Our starting design was a nanobody of 117 residues, modelled with all three of its CDR loops resting against a mostly helical face of its target, a heavy-metal-associated domain-containing protein. Every structure and outcome here was computed: a model's judgement of the predicted interface decided each comparison, and nothing was measured.

The target had this sequence: MTTLDIKFRYATQPSEAVLLALSGAREVYGIRRINFDREKQTVLVEYDATRLTGAVVANLLRRSGLDIVEELSLIPPPPTPAPAAPAA

The nanobody began as: QVQLVESGGGLVQSGDSLRLSCTASGRISRFLTVGWYRQAPGKRRELVADIFNFGFINYADSVKGRFTISRDNTKDTVYLQMNSLKPEDTAVYYCNAFDLFSERDYWGKGTQVTVSS

The predicted pose of the binder on its target:
């Protein structure tokens, strides 16, 4: 089994209806995880790459009602050095 | 490879009802969504209503409360009950089925609905 991640930015916070559709789709289509970062308006999807592609995942999210505006790079930035200085 | 055949369109007056039917040549439960789109002259094709294979239903805001989508998996048929029709509902109505894994939409030929004022 091969699991891949894909990340998207979305324009509109998902309604309850969208979340219910995504929950149903997750159970049916081999989505392992759907993680929202509501502050950044991003969603990370972990999926079974033997069954799905990134394009299929994007279409699944859009058809469930999520307003996706772009796919984001998963290459993490270099490790951040020591914590930022305290606010003034 | 899937054929969708619509029926039930026609010319009606404002306030009337129509029921559209769409029969598939294969099992409709295999598609992520089955449903209805419409296109008026000079406008983009828009979603009217669809049903997910796990039972979830969406409606366009413009038809909520007036239109009802349903399906009969034993007949591989999806229905659109259209009540309180308005001239703005005039369009060609297309049956659609979306196959998630092939990433392919299947479309019927369309059925004309004309609502005179």
């Amino acid at each position: 089994m091969t699991t891949l991640d894909i990340k998207f930015r979305y324009a509109t916070q998902p309604s309850e209806a969208v979340l219910l559709a995504l929950s149903g789709a997750r159970e049916v289509y081999g989505i392992r995880r759907i993680n929202f970062d509501r502050e950044k308006q991003t969603v990370l999807v972990e999926y079974d790459a033997t069954r799905l592609t990134g394009a299929v995942v994007a279409n699944l999210l859009r058809r469930s009602g999520l307003d996706i505006v772009e796919e984001l790079s998963l290459i993490p930035p270099p490790p951040t050095p020591a914590p930022a200085a305290p606010a003034a | 490879q899937v054929q969708l055949v619509e029926s039930g369109g026609g010319l009606v007056q404002s306030g009337d009802s129509l029921r559209l039917s769409c029969t598939a040549s294969g099992r409709i439960s295999r598609f992520l969504t089955v449903g209805w789109y419409r296109q008026a002259p000079g406008k983009r094709r828009e979603l009217v209503a669809d049903i997910f294979n796990f039972g979830f239903i969406n409606y366009a805001d413009s038809v909520k409360g007036r239109f009802t989508i349903s399906r009969d998996n034993t007949k591989d048929t999806v229905y659109l009950q259209m009540n309180s029709l308005k001239p703005e509902d005039t369009a060609v109505y297309y049956c659609n089925a979306f196959d998630l894994f092939s990433e392919r939409d299947y479309w019927g030929k369309g059925t004309q609905v004309t609502v005179s004022s």

Residues are numbered sequentially along each chain, without any antibody numbering scheme. From the binder's CDR1, L32 lay against target Y29, L60 and R63. CDR2 spread F52, F54 and F56 over a surface that included several alanines and a glycine. From CDR3, L100 and F101 both met target Y29, while D105 formed a salt bridge with target R63. Each trial made one substitution in the binder and was compared with the incumbent, the best design up to that point.

We begin in CDR2 with N53→G, which removed an asparagine that had been hydrogen bonded to target Y29. The substitution was predicted to be harmless, though no improvement, so the starting design stayed. Glycine made no lasting contact with the target, while its binder neighbour F54 picked up a contact with Y29. Either the hydrogen bond was worth little, or the new packing made up for it.

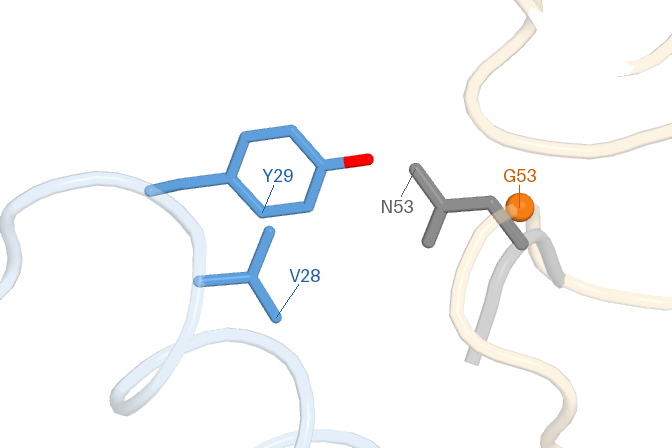
N53→G beside target V28 and Y29, with the old side chain in gray, the new residue in orange and the target's residues in blue. Throughout, dashed lines are the polar contacts of just the one model drawn; a bond that most other predictions lack is treated as absent in the text.

Over in CDR3, L100→R replaced a leucine that sat among target Y29, V56 and L60. The result was a large predicted loss. With arginine there, the model could no longer place the binder with confidence. Those target residues form a largely nonpolar site, and a longer side chain ending in a charge probably suited neither its shape nor its chemistry.

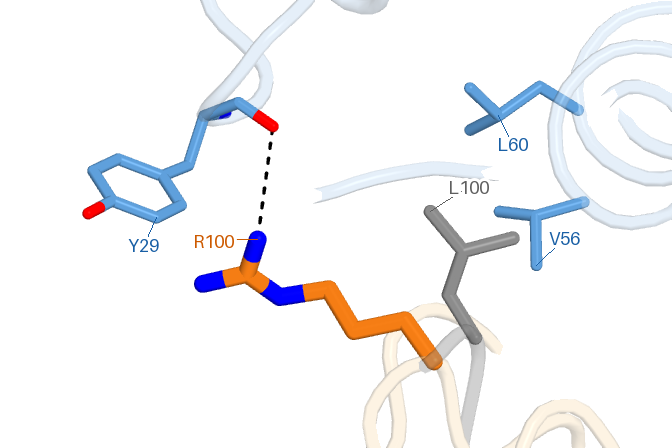
L100→R, shown with target Y29, V56 and L60.

The next trial, F54→D, changed a CDR2 phenylalanine whose ring covered target A21, G24, A25 and V28. This variant came out far behind in the prediction, and no reliable binding arrangement emerged. Glycine and alanines leave a shallow, nonpolar patch on a helix, where a flat ring can lie close to the backbone. Aspartate presumably gave up that coverage and brought a charge the patch could not satisfy.

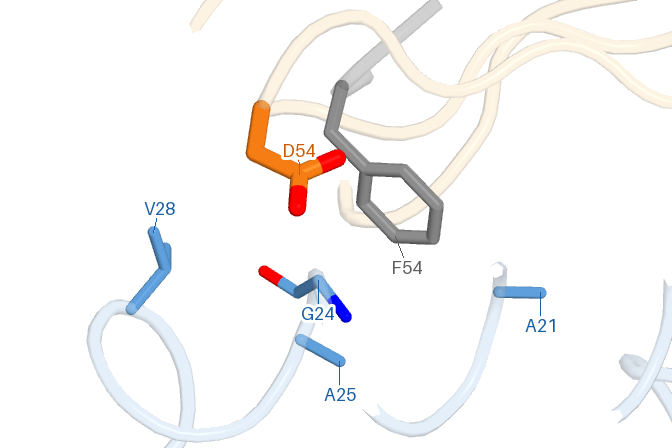
F54→D against target A21, G24, A25 and V28.

F54→S exchanged the same ring, on the same stretch of target helix, for a small, neutral, polar side chain. The predicted effect was strongly negative. Again the binder's position was left uncertain. Since serine carries no charge, the aspartate result was unlikely to be about charge alone, and the missing ring was the simpler explanation for both.

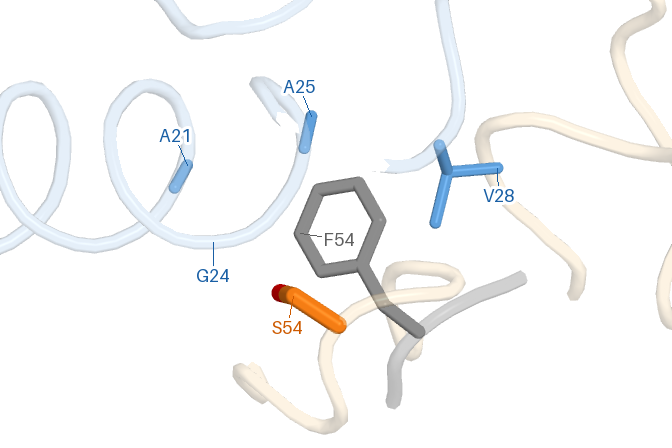
F54→S with target residues A21, G24, A25 and V28.

In CDR1, F31→I altered a phenylalanine that only grazed target Y29. The prediction put the variant about level with the incumbent, and it was not kept. Isoleucine brushed Y29 just as lightly. At the margin of the interface, the choice between these two hydrophobic side chains seemed to matter little.

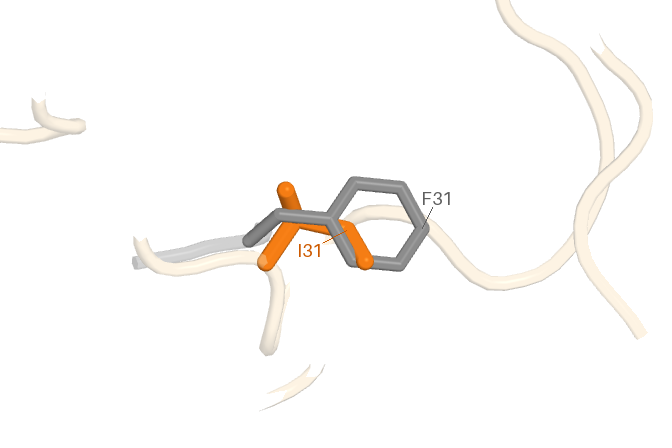
F31→I, with no target residue near enough to be drawn.

Then came F56→V in CDR2, where the phenylalanine had rested on target A17 and A21. This was a predicted gain, and the variant became the incumbent. The valine touched target L20 and A21, and binder F52 now reached A21 as well. A compact, branched side chain may have let this part of the loop settle more comfortably against the helix.

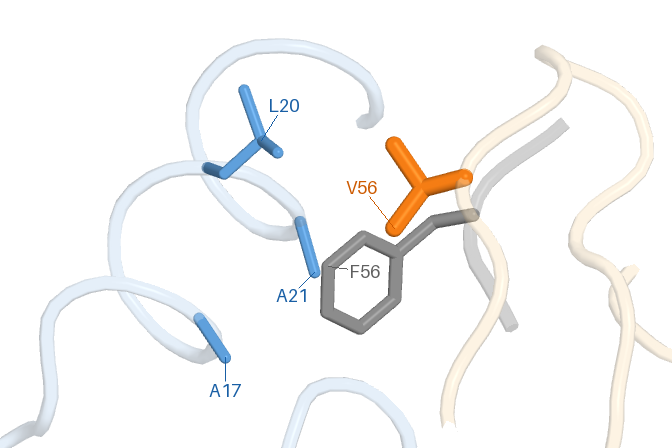
F56→V near target A17, L20 and A21.

With that valine carried forward, T33→R replaced a CDR1 threonine that made a hydrogen bond to target R63. It was predicted to be harmful and was dropped. The modelled complex was too uncertain to yield new contacts. A plausible reading is that a long, positive side chain was a poor neighbour for the target's own arginine, where a short hydrogen-bonding one had fitted.

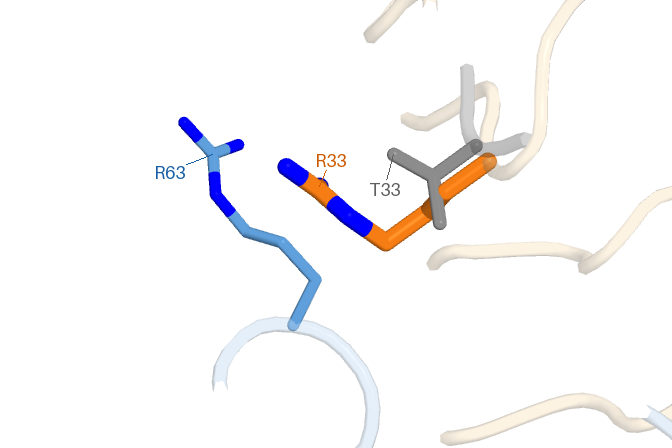
T33→R beside target R63.

N53→Y put a large aromatic residue in place of the CDR2 asparagine that bonded to target Y29. The variant came out behind the incumbent in the prediction. The tyrosine did find target V28, but elsewhere binder L32 and L100 both lost their packing against Y29, and binder F52 lost A21. Given that glycine had been tolerated, the likely problem was bulk that disturbed the surrounding fit. A new contact can cost more than it brings.

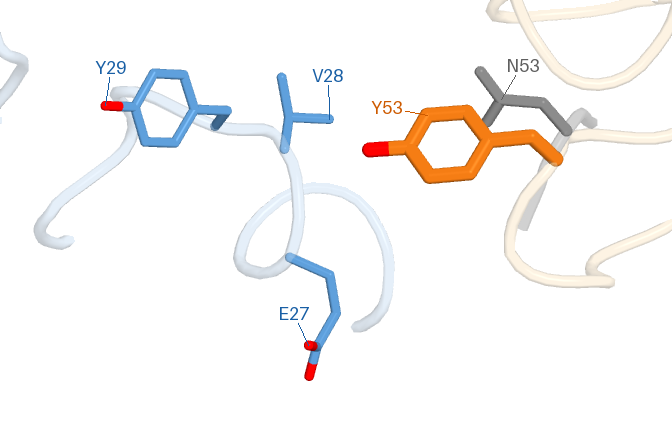
N53→Y with target E27, V28 and Y29.

Back in CDR3, L100→Y changed the leucine, which in this incumbent touched target Y29, V56, N59 and L60. The predicted loss was large, and the model offered no trustworthy placement of the binder. Tyrosine is uncharged, but it is longer and more rigid than leucine and ends in a polar hydroxyl. Its shape, its polarity or both may have been at odds with the site.

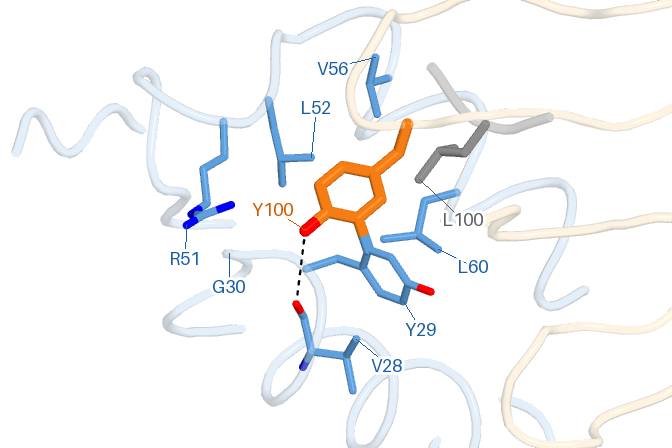
L100→Y among target residues including Y29, L52, V56 and L60.

F54→L tried an aliphatic hydrophobe in place of the CDR2 ring, which by now lay across target A21, G24, A25, V28 and Y29. It was predicted to be very harmful. As with aspartate and serine, the binder found no well-defined position. Being nonpolar was apparently not enough here, and all three results pointed to a need for the broad, flat face of phenylalanine.

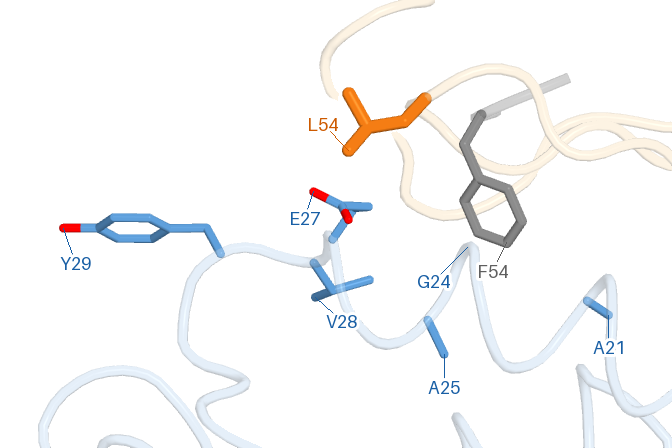
L100 is not the only name a position can have; F54→L is shown with target A21, G24, A25, E27, V28 and Y29.

L100→F made the reverse exchange in CDR3, giving a ring to the leucine's place among target Y29, V56, N59 and L60. The variant fell far behind in the prediction, again without a dependable pose. Phenylalanine has neither arginine's charge nor tyrosine's hydroxyl, but all three are larger than leucine, so size and shape were the likeliest common cause. Binder positions 54 and 100 were both hydrophobic, yet neither accepted the other's residue.

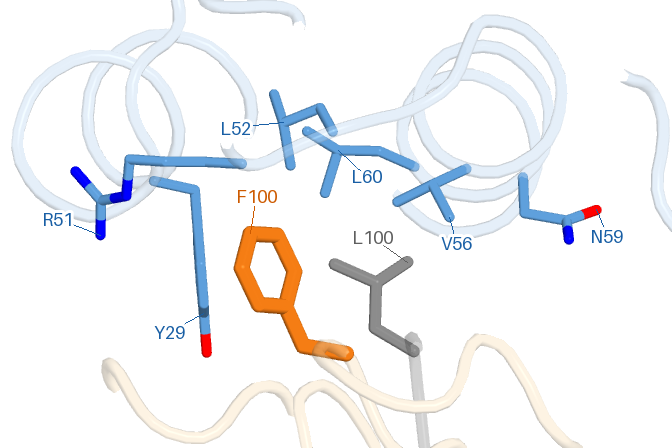
L100→F surrounded by target Y29, R51, L52, V56, N59 and L60.

With N53→D, the CDR2 amide that hydrogen bonded to target Y29 became a carboxylate of nearly the same size. The predicted effect was neutral, and the incumbent kept its asparagine. Aspartate preserved the hydrogen bond and also packed against Y29, while binder F98 gained a contact with target N59. Those additions brought no evident benefit. Taken with glycine and tyrosine, this suggested a position that was flexible about chemistry as long as the residue stayed small.

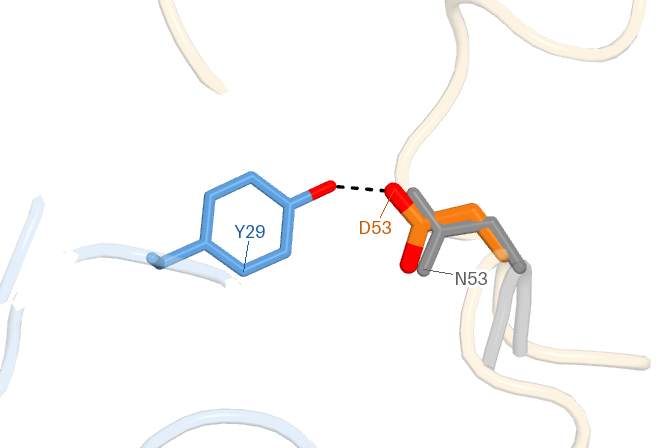
N53→D next to target Y29.

One residue earlier, F52→P replaced a phenylalanine that spanned target A21, R63 and S64. A large predicted loss followed, with no convincing arrangement of the two proteins. Proline lacks the reach of the aromatic ring, and it also restricts the backbone and removes an amide hydrogen. Lost packing, a distorted CDR2 or both could have been responsible, and this one variant could not separate them.

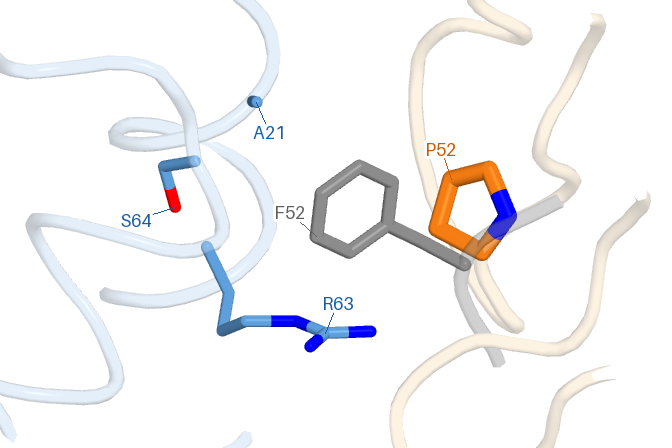
F52→P, with the variant laid onto the earlier design's pose, beside target A21, R63 and S64.

In CDR1, L32→F enlarged a leucine that lay against target Y29, L60 and R63. The substitution was predicted to be helpful, and it joined F56→V in a new incumbent. Phenylalanine kept all of the leucine's partners and added target A25, while binder N53 now packed against Y29. There was probably spare room between the target's helices here, which the ring could fill without pushing its neighbours away.

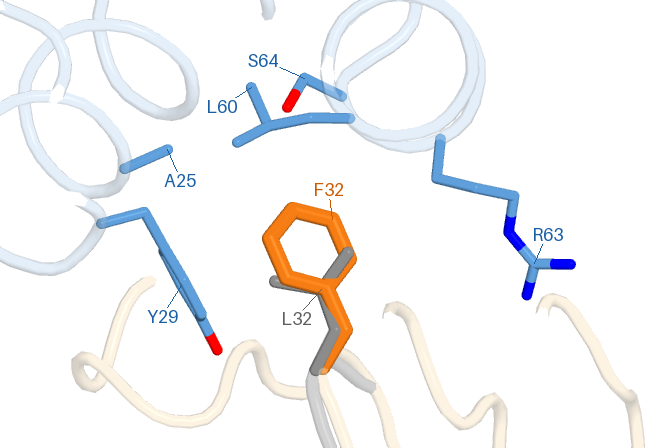
L32→F with target A25, Y29, L60, R63 and S64.

At the base of CDR3, N96→R changed an asparagine that had only glancing contact with target R63. Its predicted effect was strongly negative. The new arginine brought its positive charge close to R63, making repulsion the likely reason and echoing T33→R. A position that contributes little can still do considerable damage when its side chain grows longer and carries an unsuitable charge.

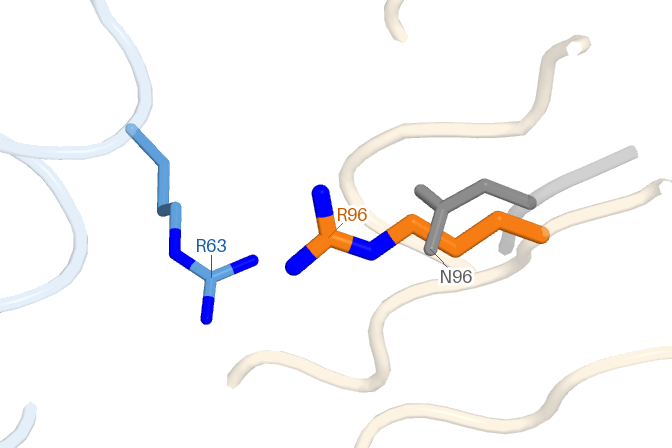
N96→R and target R63.

Further along CDR3, E103→D shortened an acidic side chain by one methylene group. The glutamate had touched target V56 in the starting design, but in the incumbent it packed against target N59 and hydrogen bonded to it. The variant came out ahead in the prediction and was kept. Aspartate retained the hydrogen bond without the packing, so the contacts alone did not explain the gain. Perhaps the shorter side chain gave up less freedom in making the same bond.

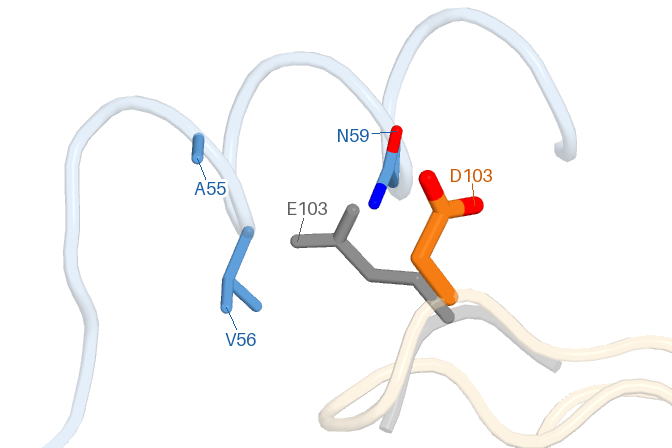
E103→D near target A55, V56 and N59.

That left L32→F/F56→V/E103→D as the best design overall, with one substitution in each CDR. It came out far ahead of the starting design in the prediction, and its interface was modelled with confidence, although whether it really binds is unknown.

Its sequence was: QVQLVESGGGLVQSGDSLRLSCTASGRISRFFTVGWYRQAPGKRRELVADIFNFGVINYADSVKGRFTISRDNTKDTVYLQMNSLKPEDTAVYYCNAFDLFSDRDYWGKGTQVTVSS

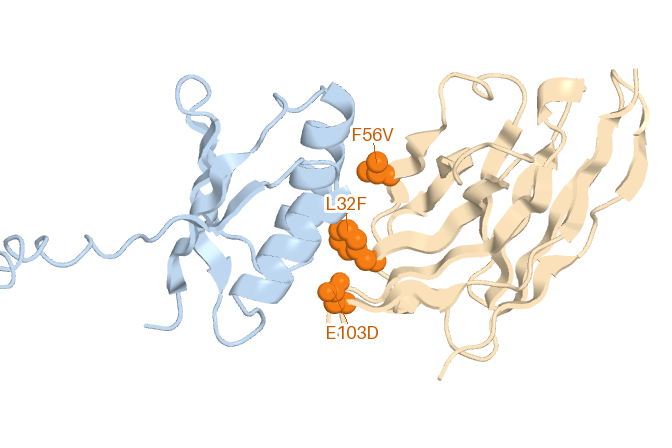
The whole final complex, with the target in pale blue, the binder in pale orange and the side chains that differ from the start as orange spheres.

So what did this target want from a binder? The predictions favored a hydrophobic core with a particular shape at each position. They favored a flat phenylalanine at binder position 54, over target A21, G24, A25 and V28, and a leucine at position 100, among target Y29, V56 and L60. Phenylalanine was preferred to leucine at position 32, where it reached target A25, whereas valine was preferred to phenylalanine at position 56, beside target L20. Binder F52 added packing across target A21, R63 and S64. Binder F98 and F101 also lay on the target, though neither was varied.

Around that core, the predictions favored a short acidic residue at binder position 103, hydrogen bonded to target N59, and a small residue at position 53. Binder D105, also untested, kept its salt bridge to target R63. The changes to avoid, as far as the predictions went, were arginine near R63 at binder positions 33 and 96, added bulk at 53 or 100, proline at 52, and loss of the aromatic ring at 54.